Designing a minibinder against Protein YjdM C-terminal domain-containing protein

Target sequence: MTLGAISSKFPPYGKQHTMTCPLCTLDDILEHPTSYECLTCGHDWKKETQQEEDTGPEERVVKDAHGNVLQNGDIVAMVKDLKLKGTSKVLKSGMKSKGIRLVDGDHEIDCKMDGLSIALKAQFVKKVQ

Starting binder: SFLDILKAYPEEDKGIQRFAVYIQKYLFDKAGGDANKLDPEDKETFDLAMKIASKREPFTVEQ

The predicted pose of the binder on its target:
């Protein structure tokens, strides 16, 4: 007594459009000339034809101490010994992070080193290839 | 003990994170600015407090 005839997937048509709200994941989307608006939660965002990628030229480009471009998820290593403020811990040269996250501000890099969350300037790290 | 309190809560708990910031600073000052001078139990407490406190706000480096 199995539902043997359910292989048809009529509902997925909406998913093939990638037209769901990035906040509430519902598909009740109103199209404007240059943007979309979610009718459920009221969030709006620019259309993909407006470069959905993070490559805006006015966006920061974060480069390591050697001039390599850094991206979210990269692994970096310390280029010199630096002490953590308010602690006695030193981040030794060559110590590697987990995947980094790029943030705005003087300390462009959020990462995890030695089990701690640490904010670093890009000039103090190098990308590990 | 402070160590027992720090272990009793999830690291995502906002209250324990605030408490961890306080304990980390308290023990650092108790050690005269050198955490390596703490006795073993206080050092263990300090290290755990650092981990939890870093979830509230990342540590930065000295120049």

Every structure and binding outcome here is a computed prediction, not a measurement.

1. Q: Binder F28 rests on target G86 and T87, and binder Q63 on target F124. Would dropping F28L/Q63D from the panel mean missing a better predicted binder? A: No, predicted binding declines. D63 still meets target F124, but L28 only grazes target G86, and binder Q24 loses its hydrogen bond to that glycine's backbone. Leucine may cover this loop less well than a flat ring.

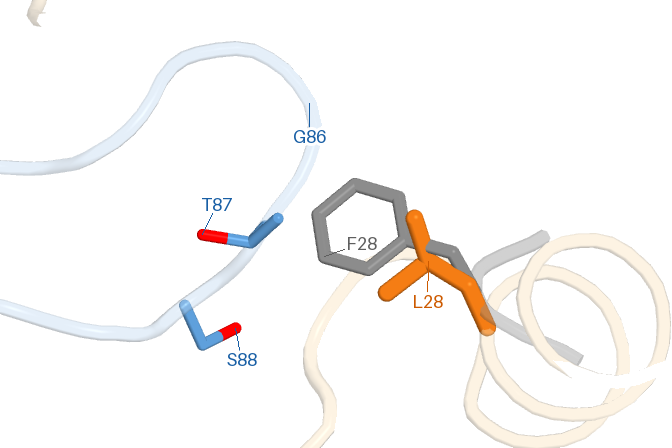
F28L near target G86, T87 and S88, with the old side chain gray, the new one orange and target residues blue. Here and below, any dashes link polar atoms that lie close in one sampled model; only those that persist from model to model count as bonds in the text.

2. Q: The backbone of binder A35 hydrogen-bonds to target S88, binder F46 grazes target G86 and T87, and binder S54 hydrogen-bonds to the target backbone at S117. What happens to predicted binding in A35E/F46A/S54N? A: It likely goes down sharply. No reliable bound structure emerges, so contacts cannot tell us which substitution is responsible.

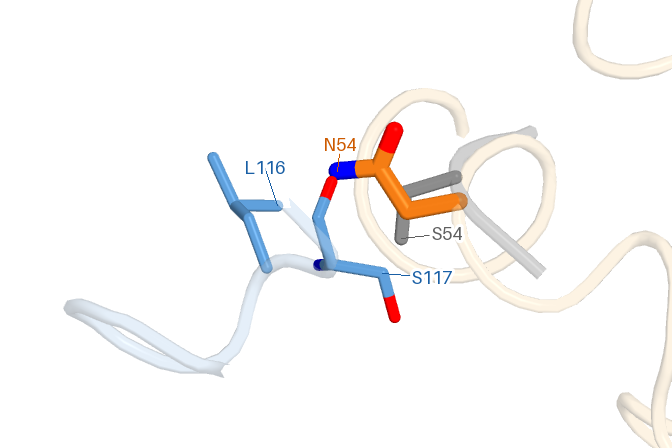
S54N near target L116 and S117, with the variant overlaid on the earlier design's pose.

3. Q: Binder S1 has no lasting contact, A35 bonds through its backbone to target S88, and binder Q63 touches target F124. Is S1N/A35E/Q63E predicted to bind more tightly or more loosely than the running best? A: More tightly, and it becomes the running best. N1 stays unengaged, E35 hydrogen-bonds to target T87 and S88, and binder E63 adds a salt bridge to target K121. Both carboxylates plausibly help, one meeting hydrogen-bond donors and the other a positive charge, though neither is tested alone.

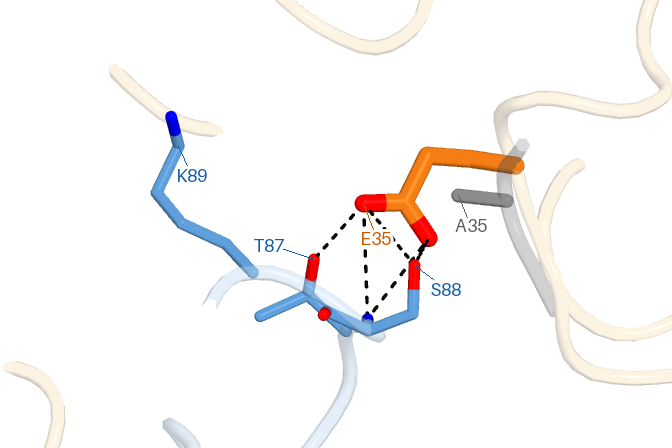
A35E beside target T87, S88 and K89.

4. Q: Binder Q24 and S54 hydrogen-bond to the target backbone at G86 and S117, respectively. Binder F59 touches target L116 and pairs its backbone with target S117 and A119. Is Q24I/S54H/F59R modelled as affinity-enhancing, affinity-reducing or affinity-neutral? A: Strongly affinity-reducing in the prediction, with no dependable placement. Isoleucine cannot make glutamine's side-chain hydrogen bond, which may contribute.

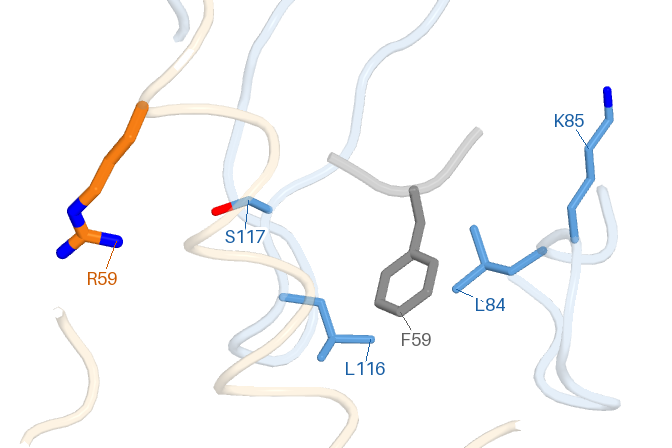
F59R superimposed on the earlier pose, with target L84, K85, L116 and S117.

5. Q: Binder F46 and M50 lean on target T87, the methionine also reaching target L116, while binder V61 nestles against target L82, L120 and F124. Does F46L/M50D/V61N lose or gain predicted affinity? A: It loses a great deal, and the complex is uncertain. Putting charged and polar groups against these largely greasy surfaces probably costs water contacts that the target cannot replace.

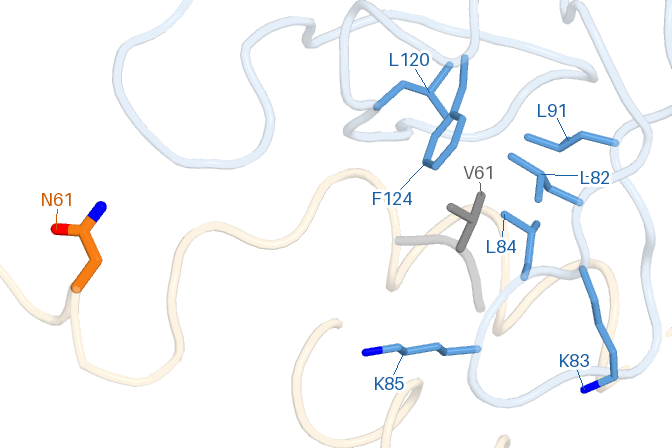
V61N superimposed on the earlier pose, among target residues including L82, L120 and F124.

6. Q: Binder F28 covers target G86 and T87, while binder E62 lies along target K83 and K85, salt-bridging to the former. What's the predicted verdict on F28D/E62L? A: Unfavorable, with much weaker binding expected. L62 keeps the backbone bond and packing but gives up the salt bridge. D28 makes no lasting contact, and hydrogen bonds from binder Q24 and E35 to target G86 and T87 disappear, suggesting that the ring supports this whole patch.

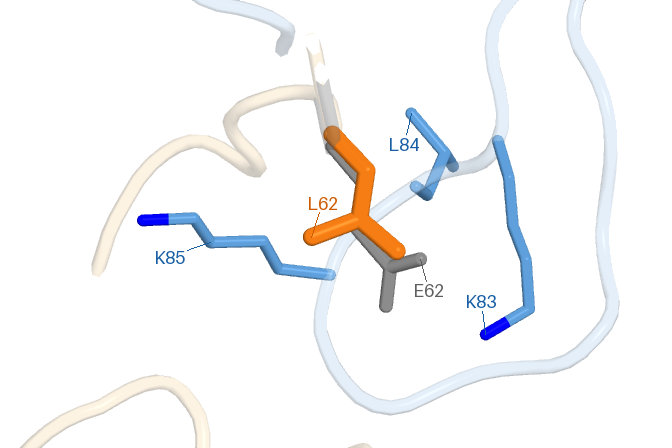
E62L alongside target K83, L84 and K85.

7. Q: Binder S54 hydrogen-bonds to target S117, and binder T60 pairs its backbone with target K85 while touching target H107. If we set S54L/T60Y aside, do we miss a better predicted binder? A: No, computed binding declines steeply, and no trustworthy arrangement is found. Leucine removes a hydrogen-bonding group, and either larger side chain might crowd the nearby backbone pairing.

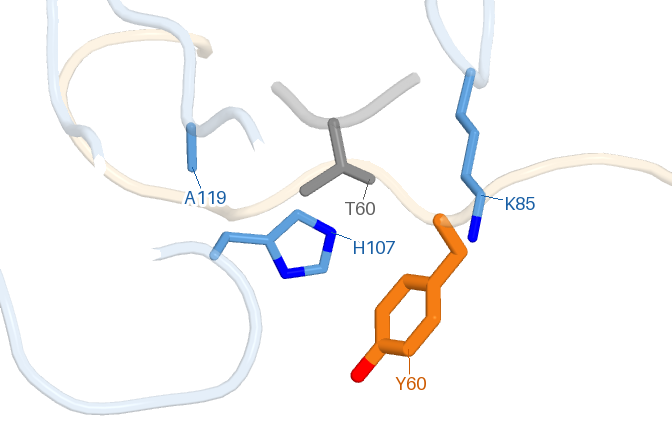
T60Y overlaid on the earlier pose, near target K85, H107 and A119.

8. Q: Binder F28 and M50 together cover target G86, T87 and L116, and binder S54 bonds to target S117. Where does predicted binding go with F28L/M50Q/S54N? A: Likely far down, with no clear bound structure. F28L also appears in variant 1, and glutamine makes position 50 more polar, so poorer packing is a reasonable guess.

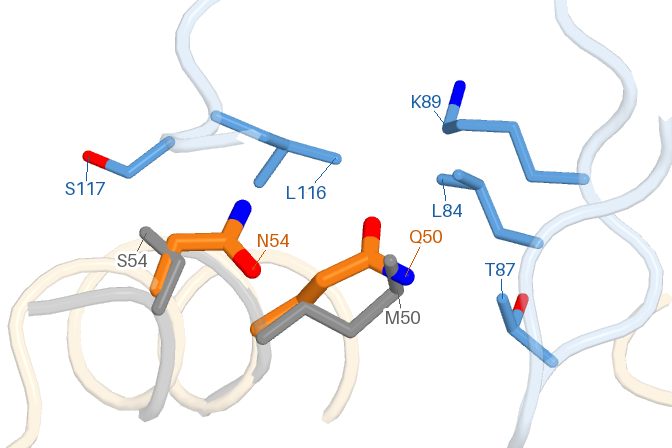
M50Q and S54N overlaid on the earlier pose, with target L84, T87, K89, L116 and S117.

9. Q: Binder M50 contacts target T87 and L116, and binder K55 sits near the like charge of target K112. Should we expect M50W/K55W to bind more tightly or more loosely than the running best? A: Far more loosely, with no settled position on the target. Removing a repulsion ought to help, so the bulk of one or both tryptophans may be the trouble.

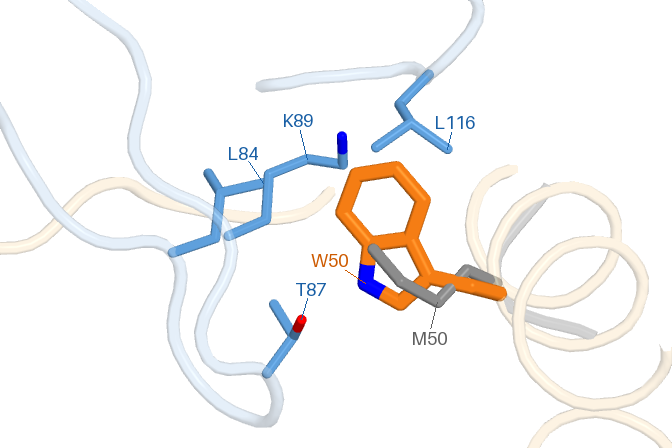
M50W placed on the earlier pose, near target L84, T87, K89 and L116.

10. Q: Binder G33 and N36 brush target S88, and binder E63 salt-bridges to target K121. How would you categorise the predicted effect of G33K/N36T/E63W? A: Strongly affinity-reducing. K33 still brushes the serine, T36 disengages, and W63 touches target F124 without the salt bridge. Packing on target T87 and L120 also thins. The lost charge pair is a plausible contributor.

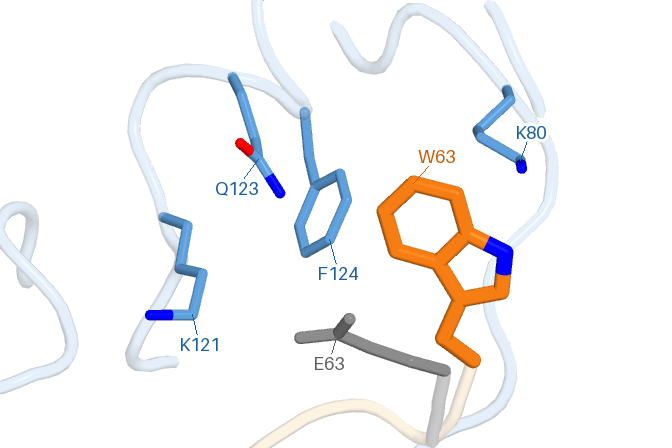
E63W with target K80, K121, Q123 and F124.

11. Q: Binder D34 hydrogen-bonds to target S88, which binder N36 skims, and binder V61 sits against target L82, L120 and F124. Does D34Y/N36L/V61E gain or lose computed affinity? A: It loses heavily, and the binder cannot be placed reliably. A carboxylate probably suits that hydrophobic patch poorly, though the other substitutions may also matter.

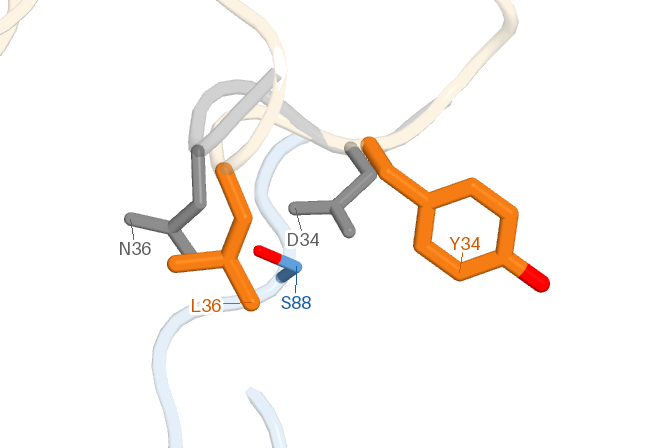
D34Y and N36L placed on the earlier pose, beside target S88.

12. Q: Binder D34 and E35 hydrogen-bond to target S88, the glutamate also to target T87, and binder T60 contacts target K85 and H107. What's the predicted verdict on D34Y/E35R/T60V? A: Unfavorable, with much weaker modelled binding and an unresolved complex. Replacing both acids may dismantle the hydrogen bonding around this target loop.

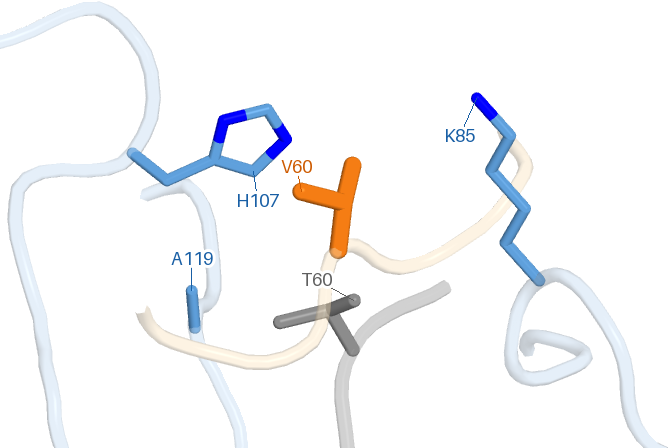
T60V near target K85, H107 and A119.

13. Q: Binder F28 lies on target G86 and T87, and binder P58 on target S117, I118 and A119. Would leaving out F28L/P58K cost us a better predicted binder? A: No, predicted binding declines. L28 again makes only glancing contact. K58 keeps proline's partners and reaches target D110, but also approaches the positive target R101. Repulsion, lost proline rigidity or the missing aromatic ring could each contribute.

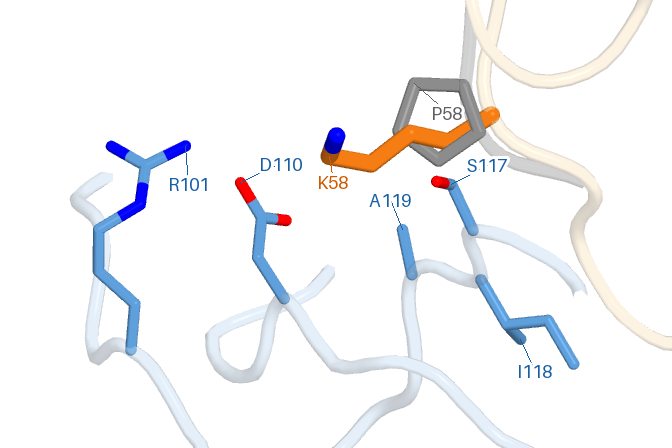
P58K with target R101, D110, S117, I118 and A119.

14. Q: Binder G15 has no stable contact, P58 lies along target S117 to A119, and binder E63 pairs with target K121. What happens to modelled binding in G15A/P58K/E63D? A: It likely drops a long way. A15 stays unengaged, K58 again nears target R101, and binder S54 loses its hydrogen bond. D63 touches target F124 but forms no salt bridge, perhaps because aspartate is too short.

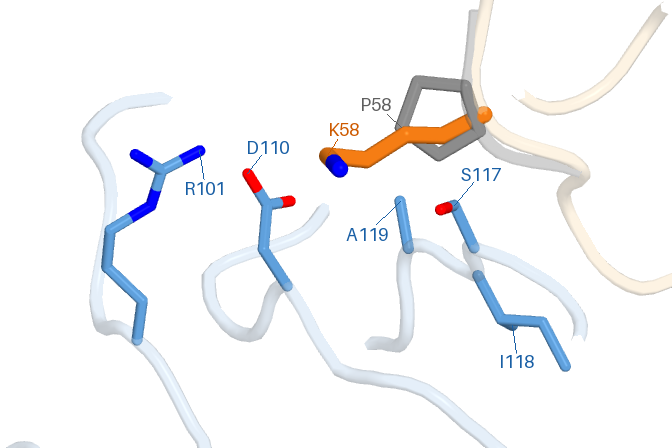
P58K in this variant, beside target R101, D110 and S117 to A119.

15. Q: Binder G33 skims target S88, and binder V61 fits against target L82, L120 and F124. Is G33L/V61E expected to hold the target more tightly or more loosely than the running best? A: Much more loosely, without a convincing bound structure. V61E is shared with variant 11, strengthening the suspicion that charge is unwelcome in this patch.

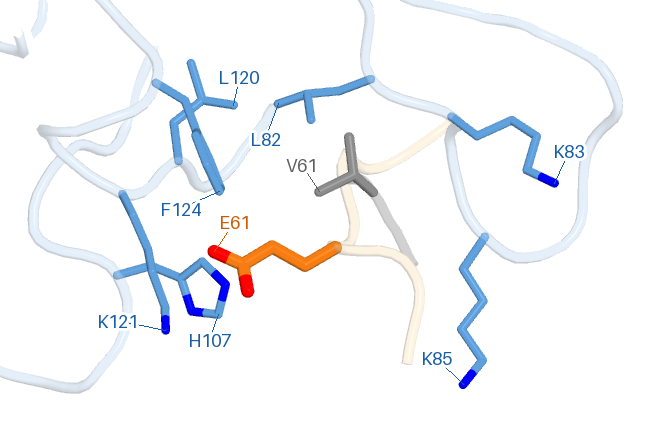
V61E among target residues including L82, L120 and F124.

16. Q: Binder S54 hydrogen-bonds to the backbone of target S117, and binder E62 lies against target K83 and K85, with a salt bridge to the former. Is S54N/E62Y predicted to enhance affinity, reduce it or leave it alone? A: It greatly enhances predicted affinity and becomes the running best. N54 preserves the hydrogen bond. Y62 loses the salt bridge but keeps the backbone pairing and adds contact with target L84. Binder V61 gains target K83 and loses target F124. A ring lying along the lysines' hydrocarbon stems may outweigh the charge pair, but the two substitutions cannot be credited separately.

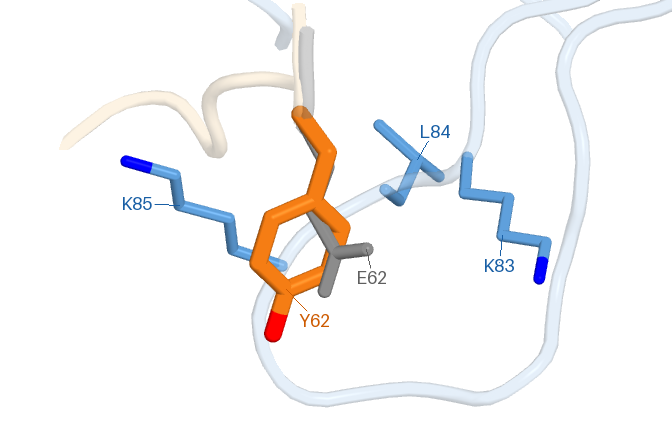
E62Y alongside target K83, L84 and K85.

17. Q: Binder D34 now only grazes target S88, while binder M50 contacts target T87, K89 and L116. Does D34S/M50H lose or gain predicted affinity against the running best? A: It loses substantially, leaving no credible complex. A rigid, polar histidine may be unable to mould to this surface as methionine does.

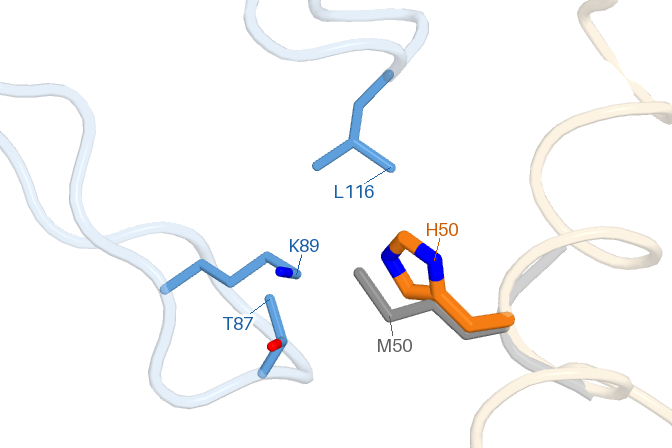
M50H overlaid on the earlier pose, with target T87, K89 and L116.

18. Q: Binder E35 hydrogen-bonds to target T87 and S88, binder M50 touches target T87, K89 and L116, and binder F59 pairs its backbone with target S117 and A119. What's the predicted verdict on E35S/M50H/F59S? A: Unfavorable, with far weaker binding expected and no secure placement. M50H is again suspect, and serine at 35 may fall short of glutamate's partners.

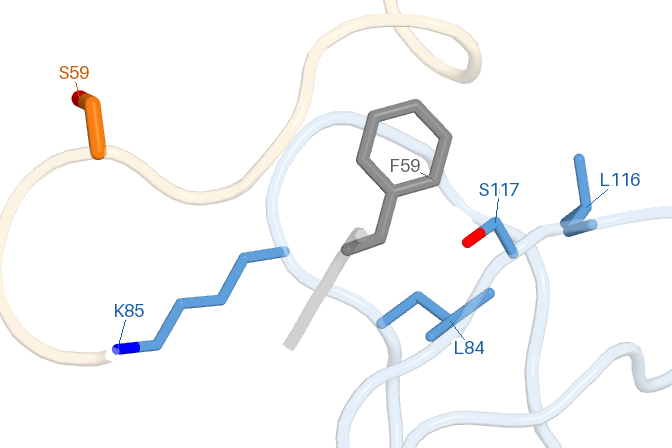
F59S overlaid on the earlier pose, near target L84, K85, L116 and S117.

The overall best is variant 16, which carries S1N/A35E/S54N/E62Y/Q63E and is predicted to bind far better than the starting design, through a confidently modelled interface.

Final binder: NFLDILKAYPEEDKGIQRFAVYIQKYLFDKAGGDENKLDPEDKETFDLAMKIANKREPFTVYE

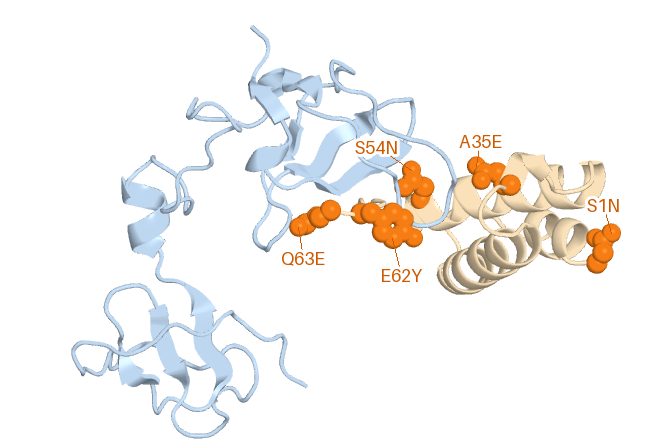
The final complex, with the target pale blue, the binder pale orange and side chains that differ from the start as orange spheres.

The predictions favor a binder whose tail pairs backbone to backbone with the target: position 59 with target S117 and A119, and positions 60 and 62 with target K85 and K83. Along that tail they favor proline at 58, a hydrophobic valine at 61 against target L82 and L120, tyrosine at 62 over target K83 to K85, and glutamate at 63 to reach target K121.

Around the target's G86 to K89 loop, they favor binder F28, F46 and a flexible, nonpolar M50 for packing, with binder Q24 and E35 supplying hydrogen bonds. A compact donor such as asparagine at 54 suits the backbone of target S117. Since every variant combines substitutions, these preferences remain inferences. With that caution, the predictions argue against losing the ring at 28, polar or bulky replacements at 50, lysine at 58, polar or charged groups at 61, and giving up the salt bridge at 63.